Our target is a phospholipase A2 from Neoptera, a member of the enzyme family that cleaves fatty acids from phospholipids. The site is a largely hydrophobic surface formed by two helices and their neighbouring loops, with polar groups around its rim. Every structure and binding outcome here is computed, and none has been measured.

The target sequence is: MSMKIHDLKINGTFGLLKLDVTYIDYSKEIDQMIRTKWCGTGDIAKNYFDLGTESTVDACCRAHDLCPVKIRAYSKRYNLTNNSLYTKSHCKCDDRLFNCLKGSESQTANIMGNIYFNLVQVPCLEDTKIGRRFRNARNNF

We start from this three-helix, 63-residue minibinder: DEFKKYYERMKDFIDKYISNKENKEYAYELLKEMFKSIKDEDEIEDIIIFFIYLIFKFEKEQQ

Here is the predicted structure of the unmutated complex.
């Protein structure tokens, strides 16, 4: 087992494991492991042209990160409130991400798409005649 | 409720992406223990991110 038992410290308490998770930026660790710079927090990439070696998947993530219409976690925008842990983006950005990851056919893209659309099921913002509203995630990735 | 929905989705995700039986059983037990201790929805994100990390770590070690 590559993960050290004492590092997880599941001494009958998820409190210790939770603290380990919150003290370690696993989002940044994920980007490093899958050789991407845009799929985590986005603060690893040095500029627009800086892609990891998983460049096809990373370009998908880059385009999504640069979505102009989004609501950060626990924030209000566009007369909407995002009460969830996850940034919610415009449905066009999420649809583009879906198609981009699906079309890449890499195992990394398959996992990332399943996480975003099937596991987390991040809702997206759609335009209507009376304004923007949340749409349920596409969950058929 | 919402916790149960995430728990079931995490199980399906583990089943789909961890093929080694010992690693899969370890992941199931760890998931079960973590969800027993959840007190609010903020903890779900940390659990999901951790399991994403774990799955990629197991995948990398199979190479």
């Amino acid at each position: 087992m590559s993960m050290k038992i004492h590092d997880l410290k599941i001494n009958g308490t998820f409190g210790l494991l939770k603290l380990d998770v919150t003290y370690i930026d696993y989002s940044k660790e994920i980007d490093q492991m899958i050789r991407t710079k845009w799929c985590g927090t986005g603060d690893i990439a040095k500029n627009y042209f800086d892609l990891g070696t998983e460049s096809t998947v990373d370009a998908c993530c880059r385009a999504h990160d640069l979505c102009p219409v989004k609501i950060r976690a626990y924030s209000k925008r566009y007369n909407l409130t995002n009460n969830s842990l996850y940034t919610k983006s415009h449905c066009k950005c999420d649809d583009r991400l879906f198609n981009c990851l699906k079309g890449s056919e890499s195992q990394t893209a398959n996992i990332m798409g399943n996480i975003y659309f099937n596991l987390v099921q991040v809702p997206c913002l759609e335009d209507t005649k009376i304004g923007r509203r949340f749409r349920n995630a596409r969950n058929n990735f | 409720d919402e916790f149960k929905k995430y728990y079931e989705r995490m199980k399906d995700f583990i089943d789909k992406y961890i093929s080694n039986k010992e690693n899969k059983e370890y992941a199931y037990e760890l998931l079960k223990e973590m969800f027993k201790s959840i007190k609010d929805e903020d903890e779900i994100e940390d659990i999901i991110i951790f399991f994403i990390y774990l799955i990629f770590k197991f995948e990398k070690e199979q190479q």

The binder's first helix lays R9, M10, F13, K16 and Y17 along the target stretch from N110 to Q121. Its second helix meets target F14 and L17. Its third runs from target L85 across Y26, I30 and M33, with binder F56 settling against I111 and M112. Each step is compared with the parent sequence, meaning the best design so far.

We begin with one swap in the third helix, I49Q, and the predicted outcome for binding is no change. The isoleucine rests against target Y26, while the glutamine meets L85 in a shifted pose, and binder E45 gains hydrogen bonds to target S84 and the L85 backbone. Those gains may offset the lost hydrophobic contact. We keep the parent sequence.

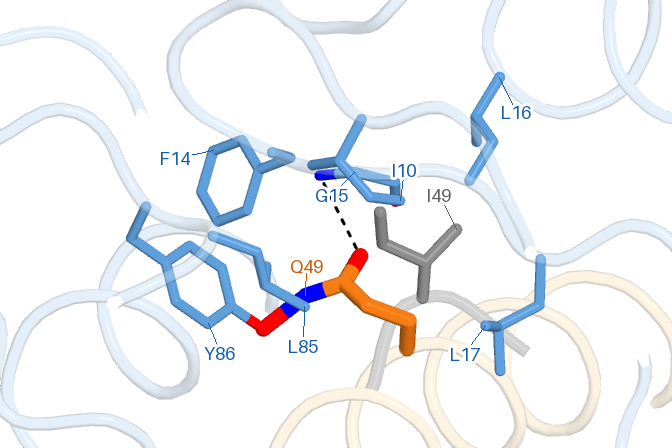
I49Q near target F14, L17, L85 and Y86, with the old side chain gray, the new one orange and target residues blue. Each close-up shows one of several predicted models, with close polar atoms joined by dashes; the text counts only contacts that most of the models share.

We check D46K computationally, and it looks like a wash. The third-helix aspartate has no lasting contact, whereas the longer lysine reaches target T22 and L85. The pose moves, bringing binder I48 against target L119 and E45 into a hydrogen bond with the L85 backbone. Extra contacts need not mean a better design, and the swap is left behind.

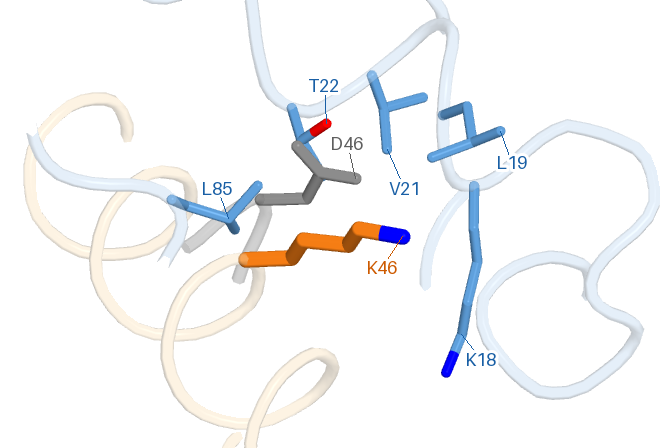
D46K beside target K18, V21, T22 and L85.

If you make S37N in the second helix, predicted binding stays put. The serine only grazes target F14, the asparagine only grazes K9 and I10, and binder F50 loses target V21. Exchanging small polar groups at the fringe seems to matter little, so we keep serine.

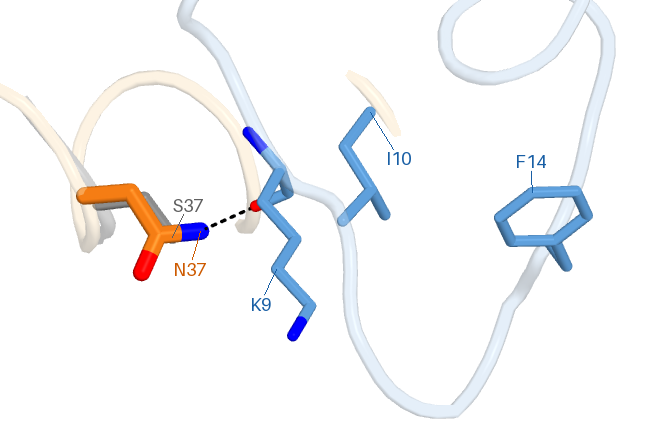
S37N with target K9, I10 and F14.

If we introduce F35Y, we see steady binding in the prediction. Neither ring at this second-helix position holds a contact with the target, so the added hydroxyl has no partner there. Elsewhere, binder Y6 gains target V120 and F50 loses V21. The parent sequence stands.

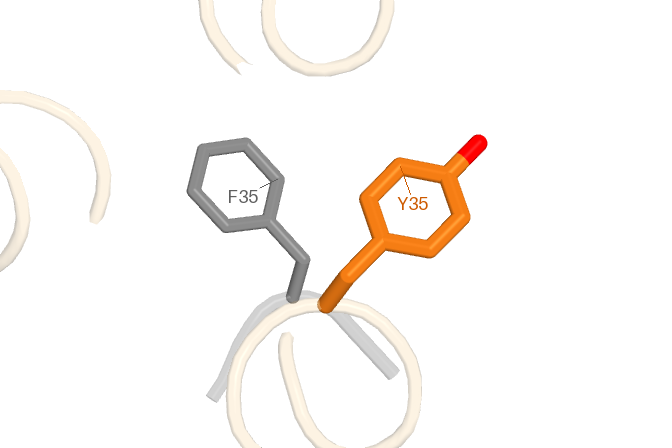
F35Y, with no target residue close enough to be drawn.

Next comes Y26W/F50Y/K57R, and predicted binding declines. In the parent sequence, binder Y26 in the second helix makes no stable contact. In the third, F50 lies against target V21 and Y26, and K57 brushes M33. The variant cannot be placed reliably. A hydroxyl might be unwelcome in the hydrophobic surroundings of F50, but we cannot separate the three swaps, and we drop them all.

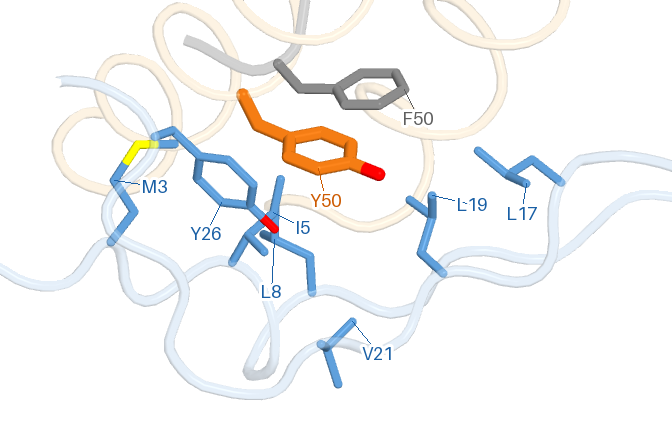
F50Y near target L17, L19, V21 and Y26.

We test M34S in the second helix, and the computed result looks like a draw. Methionine leans on target F14, serine scarcely reaches it, and binder F50 again loses target V21. Apparently these contacts contribute little. Methionine stays.

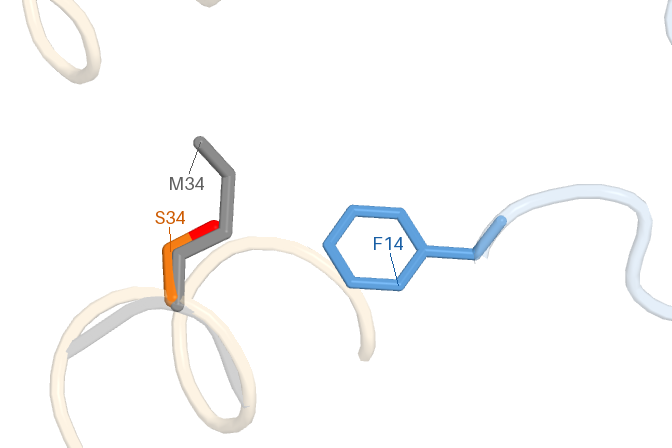
M34S beside target F14, with the old binder laid onto the new pose.

Make F13I in the first helix, and predicted binding goes down sharply. The phenylalanine spreads across target N114, I115 and L119, while the isoleucine variant has no dependable placement. Both residues are hydrophobic, so shape may be the issue: isoleucine branches right beside the backbone and may fit this spot poorly. We discard it.

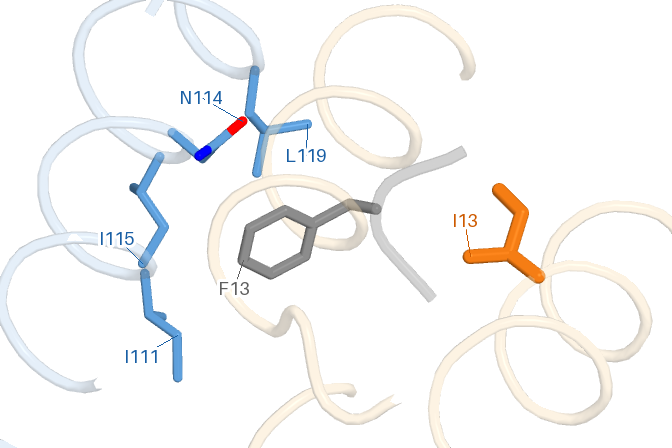
F13I laid onto the earlier design's pose, with target I111, N114, I115 and L119.

With R9I/E33I/F50Y, one swap in each helix, we see much looser predicted binding. Binder R9 normally lies along target L119 and Q121 and hydrogen-bonds to Q121, E33 touches F14, and F50 touches V21 and Y26. Isoleucine cannot supply the arginine's hydrogen bond, but with three swaps and an uncertain pose we cannot assign blame. None is kept.

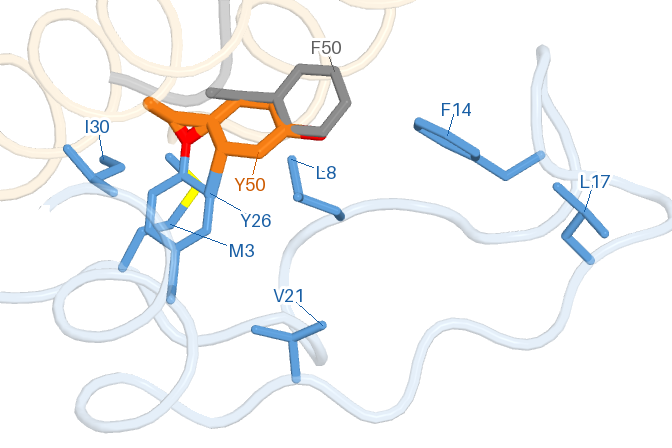
F50Y among target F14, L17, V21, Y26 and I30.

Now the swap is R9Q alone, and the predicted outcome is a decline. Glutamine can still donate hydrogen bonds, but it is shorter and uncharged, and no clear pose emerges. Arginine's length may be what lets it lie along target L119 while bonding to Q121. We retain it.

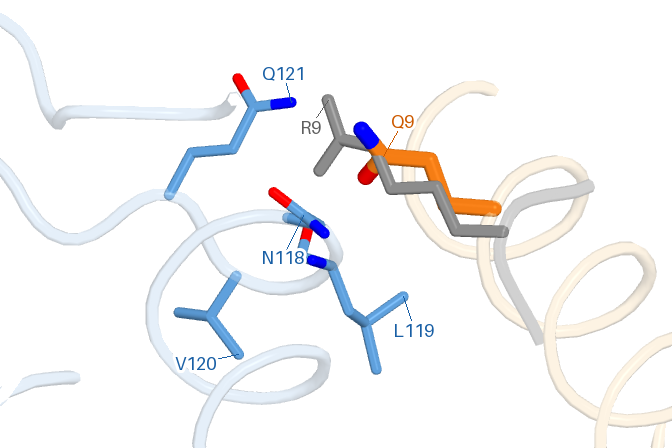
R9Q facing target N118, L119, V120 and Q121.

We check R9N, and it looks like a downgrade in predicted binding. Asparagine is shorter still, and the placement is again uncertain. Polarity alone seems insufficient to replace arginine against target L119 and Q121, so the parent sequence holds.

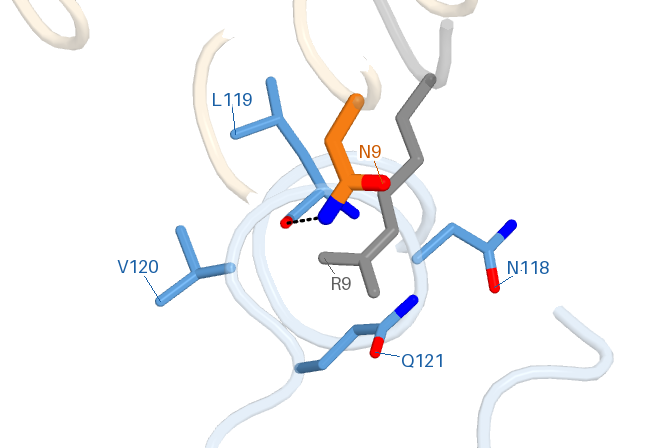
R9N alongside target N118, L119, V120 and Q121.

If you make F13Q, predicted binding falls a long way. A polar amide replaces the ring that covers target N114, I115 and L119, and the complex has no trustworthy pose. Taken with F13I, this suggests the position needs both hydrophobic character and a suitable shape. We reject the swap.

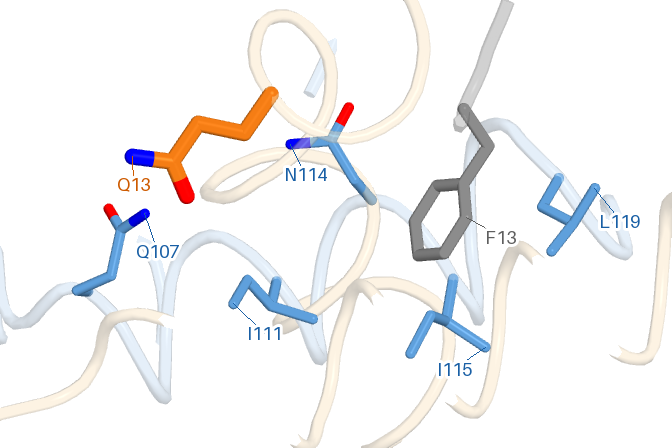
F13Q laid onto the earlier design's pose, near target N114, I115 and L119.

If we introduce E33I by itself, predicted binding holds steady. Isoleucine meets target F14 just as glutamate does, and binder I48 picks up target L119. The loss with R9I/E33I/F50Y therefore probably owes more to the other two swaps. With no gain here, we keep glutamate.

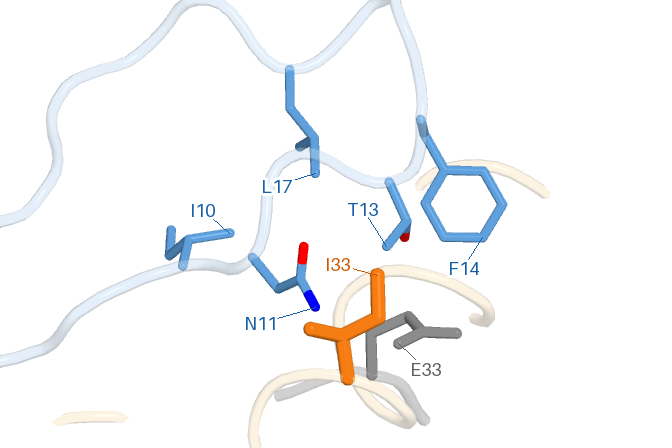
E33I next to target I10, T13, F14 and L17.

We change the start of the third helix with D42W, and the binding prediction worsens. The aspartate hydrogen-bonds to target Y74 and touches L85, while the tryptophan variant cannot be positioned with confidence. Its large ring may be too bulky for this spot. We set it aside.

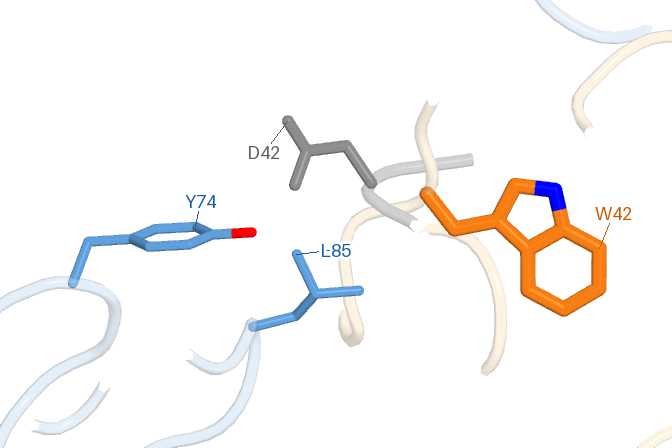
D42W laid onto the earlier design's pose, with target Y74 and L85.

We try E45A, one turn along, and the prediction looks like an upgrade. Glutamate lies against target L85 and Y86, whereas alanine touches only L85. The pose shifts, binder F13 and K16 lose their contacts with target N114, and F50 loses V21. These losses do not explain the gain, though a small, helix-friendly residue may spare the cost of holding a charge against a hydrophobic loop. E45A enters the parent sequence.

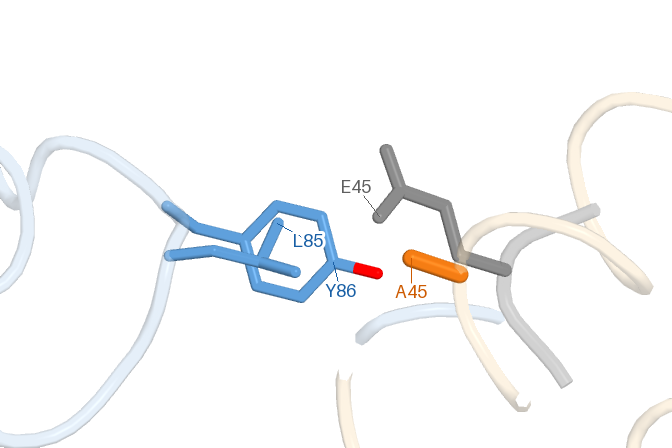
E45A against target L85 and Y86.

If you now make E33R/F58K/E61Y, predicted binding drops steeply. Binder E33 only skims target F14 by now, and F58 and E61, late in the third helix, have no persistent contacts. The variant's pose is unresolved, and the old contacts offer no explanation. The added positive charge or a disturbed binder fold could be responsible. We keep none of these.

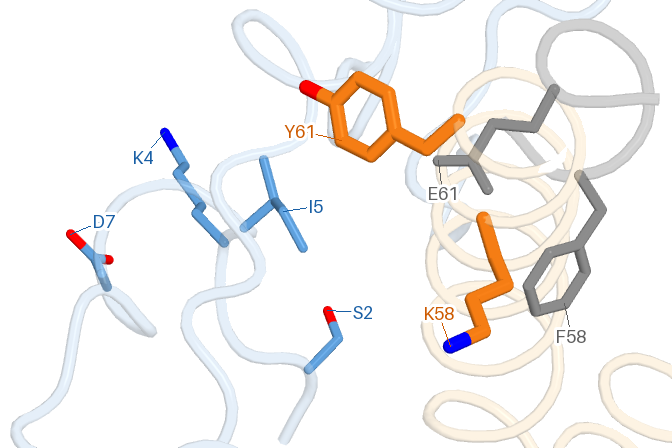
F58K and E61Y with target S2, K4, I5 and D7.

If we introduce D46K on this parent sequence, we see looser predicted binding. Where aspartate has no regular partner, lysine reaches target T22, though this time not L85. The pose shifts and binder K16 regains its hydrogen bond to target N114. The contacts leave the decline unexplained, but this swap was neutral before E45A, so background appears to matter. It is not adopted.

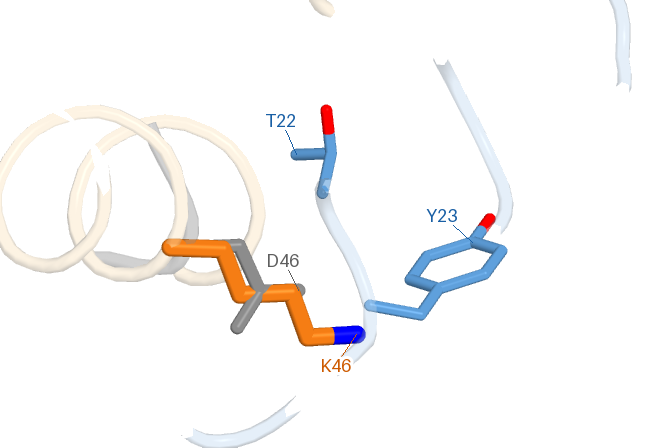
D46K near target T22 and Y23.

We make Y17F in the first helix, and the predicted outcome is an improvement. Tyrosine hydrogen-bonds to target N110 and N114 and rests on I111 and N114. Phenylalanine gives up those bonds but lies against all of these residues. As the pose adjusts, binder F13 and K16 recover their contacts with target N114. The ring may be what counts here, with the hydroxyl's bonds not repaying the cost of leaving water. Y17F joins E45A in the parent sequence.

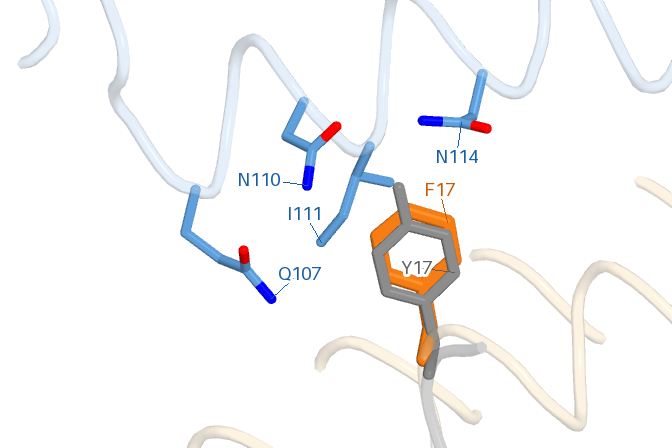
Y17F with target Q107, N110, I111 and N114.

We check F13L/D42L/D46K, and predicted binding looks stronger. Binder L13 keeps only target L119 from the phenylalanine's contacts. L42 meets target L85, as the aspartate does, but offers it a hydrophobic partner. K46 has no stable contact, where D46 grazes target M3 and I5. In the shifted pose, binder E41 hydrogen-bonds to target S84 and the L85 backbone.

No single swap can take the credit. Still, leucine is tolerated at position 13 in this company, perhaps because it is hydrophobic and branches farther from the backbone than isoleucine. All three swaps are carried forward.

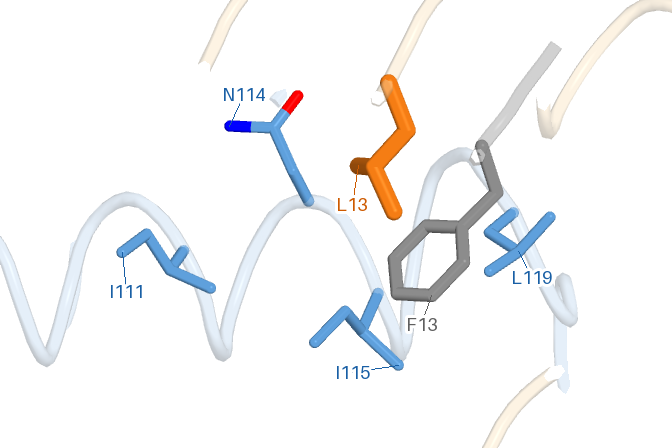
F13L beside target I111, N114, I115 and L119.

If you make E41F/L42D/F56Y, all in the third helix, predicted binding goes down heavily. Binder F41 cannot form the glutamate's hydrogen bonds to target S84 and L85, and both it and D42 hardly reach L85. Y56 gains a hydrogen bond to target T108 and keeps I34 and I111, but loses M33 and M112 as the pose moves. Both ends of the helix seem to lose their grip, though we cannot apportion the damage. The parent sequence remains.

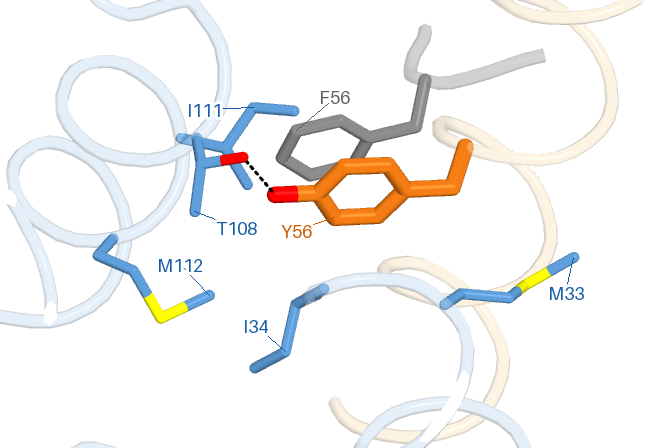
F56Y among target M33, I34, T108, I111 and M112.

The best design overall thus carries F13L/Y17F/D42L/E45A/D46K. It is predicted to bind far better than the starting design, with a confidently modelled interface.

Its sequence is: DEFKKYYERMKDLIDKFISNKENKEYAYELLKEMFKSIKDELEIAKIIIFFIYLIFKFEKEQQ

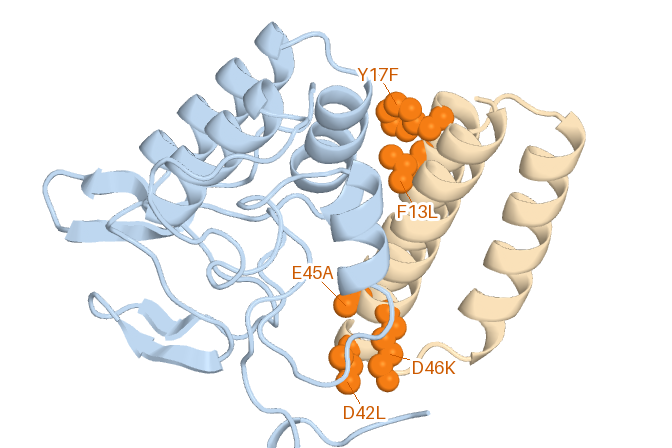
The whole final complex, with the target pale blue, the binder pale orange and side chains that differ from the start as orange spheres.

So what does this target want? The predictions favor a binder that grips it with the first and third helices, while single swaps in the second make little difference. In the first helix, they favor a long arginine at position 9 for target L119 and Q121, phenylalanine or, in combination, leucine at 13 for L119, and phenylalanine at 17 over N110, I111 and N114. Binder M10 and K16 support these, against target L119 and N114 respectively.

In the third helix, the favored design meets the target's S84 to Y86 loop with a hydrogen-bonding glutamate at 41, leucine at 42 and a small alanine at 45, although only the alanine's benefit is isolated. Binder I48, I49, F50, I52, Y53, I55 and F56 cover the hydrophobic surface around target Y26, I30, M33, I111, I115 and L119, with E59 bonding to Q107 at the rim. Most of these are never varied alone.

The predictions argue against shorter amides at binder position 9, isoleucine or glutamine at 13, and tryptophan at 42. Tyrosine at 50 or 56 is suspect, though only from combined swaps. Above all, they favor hydrophobic side chains of fitting shape, and an extra contact or hydrogen bond is no guarantee of tighter predicted binding.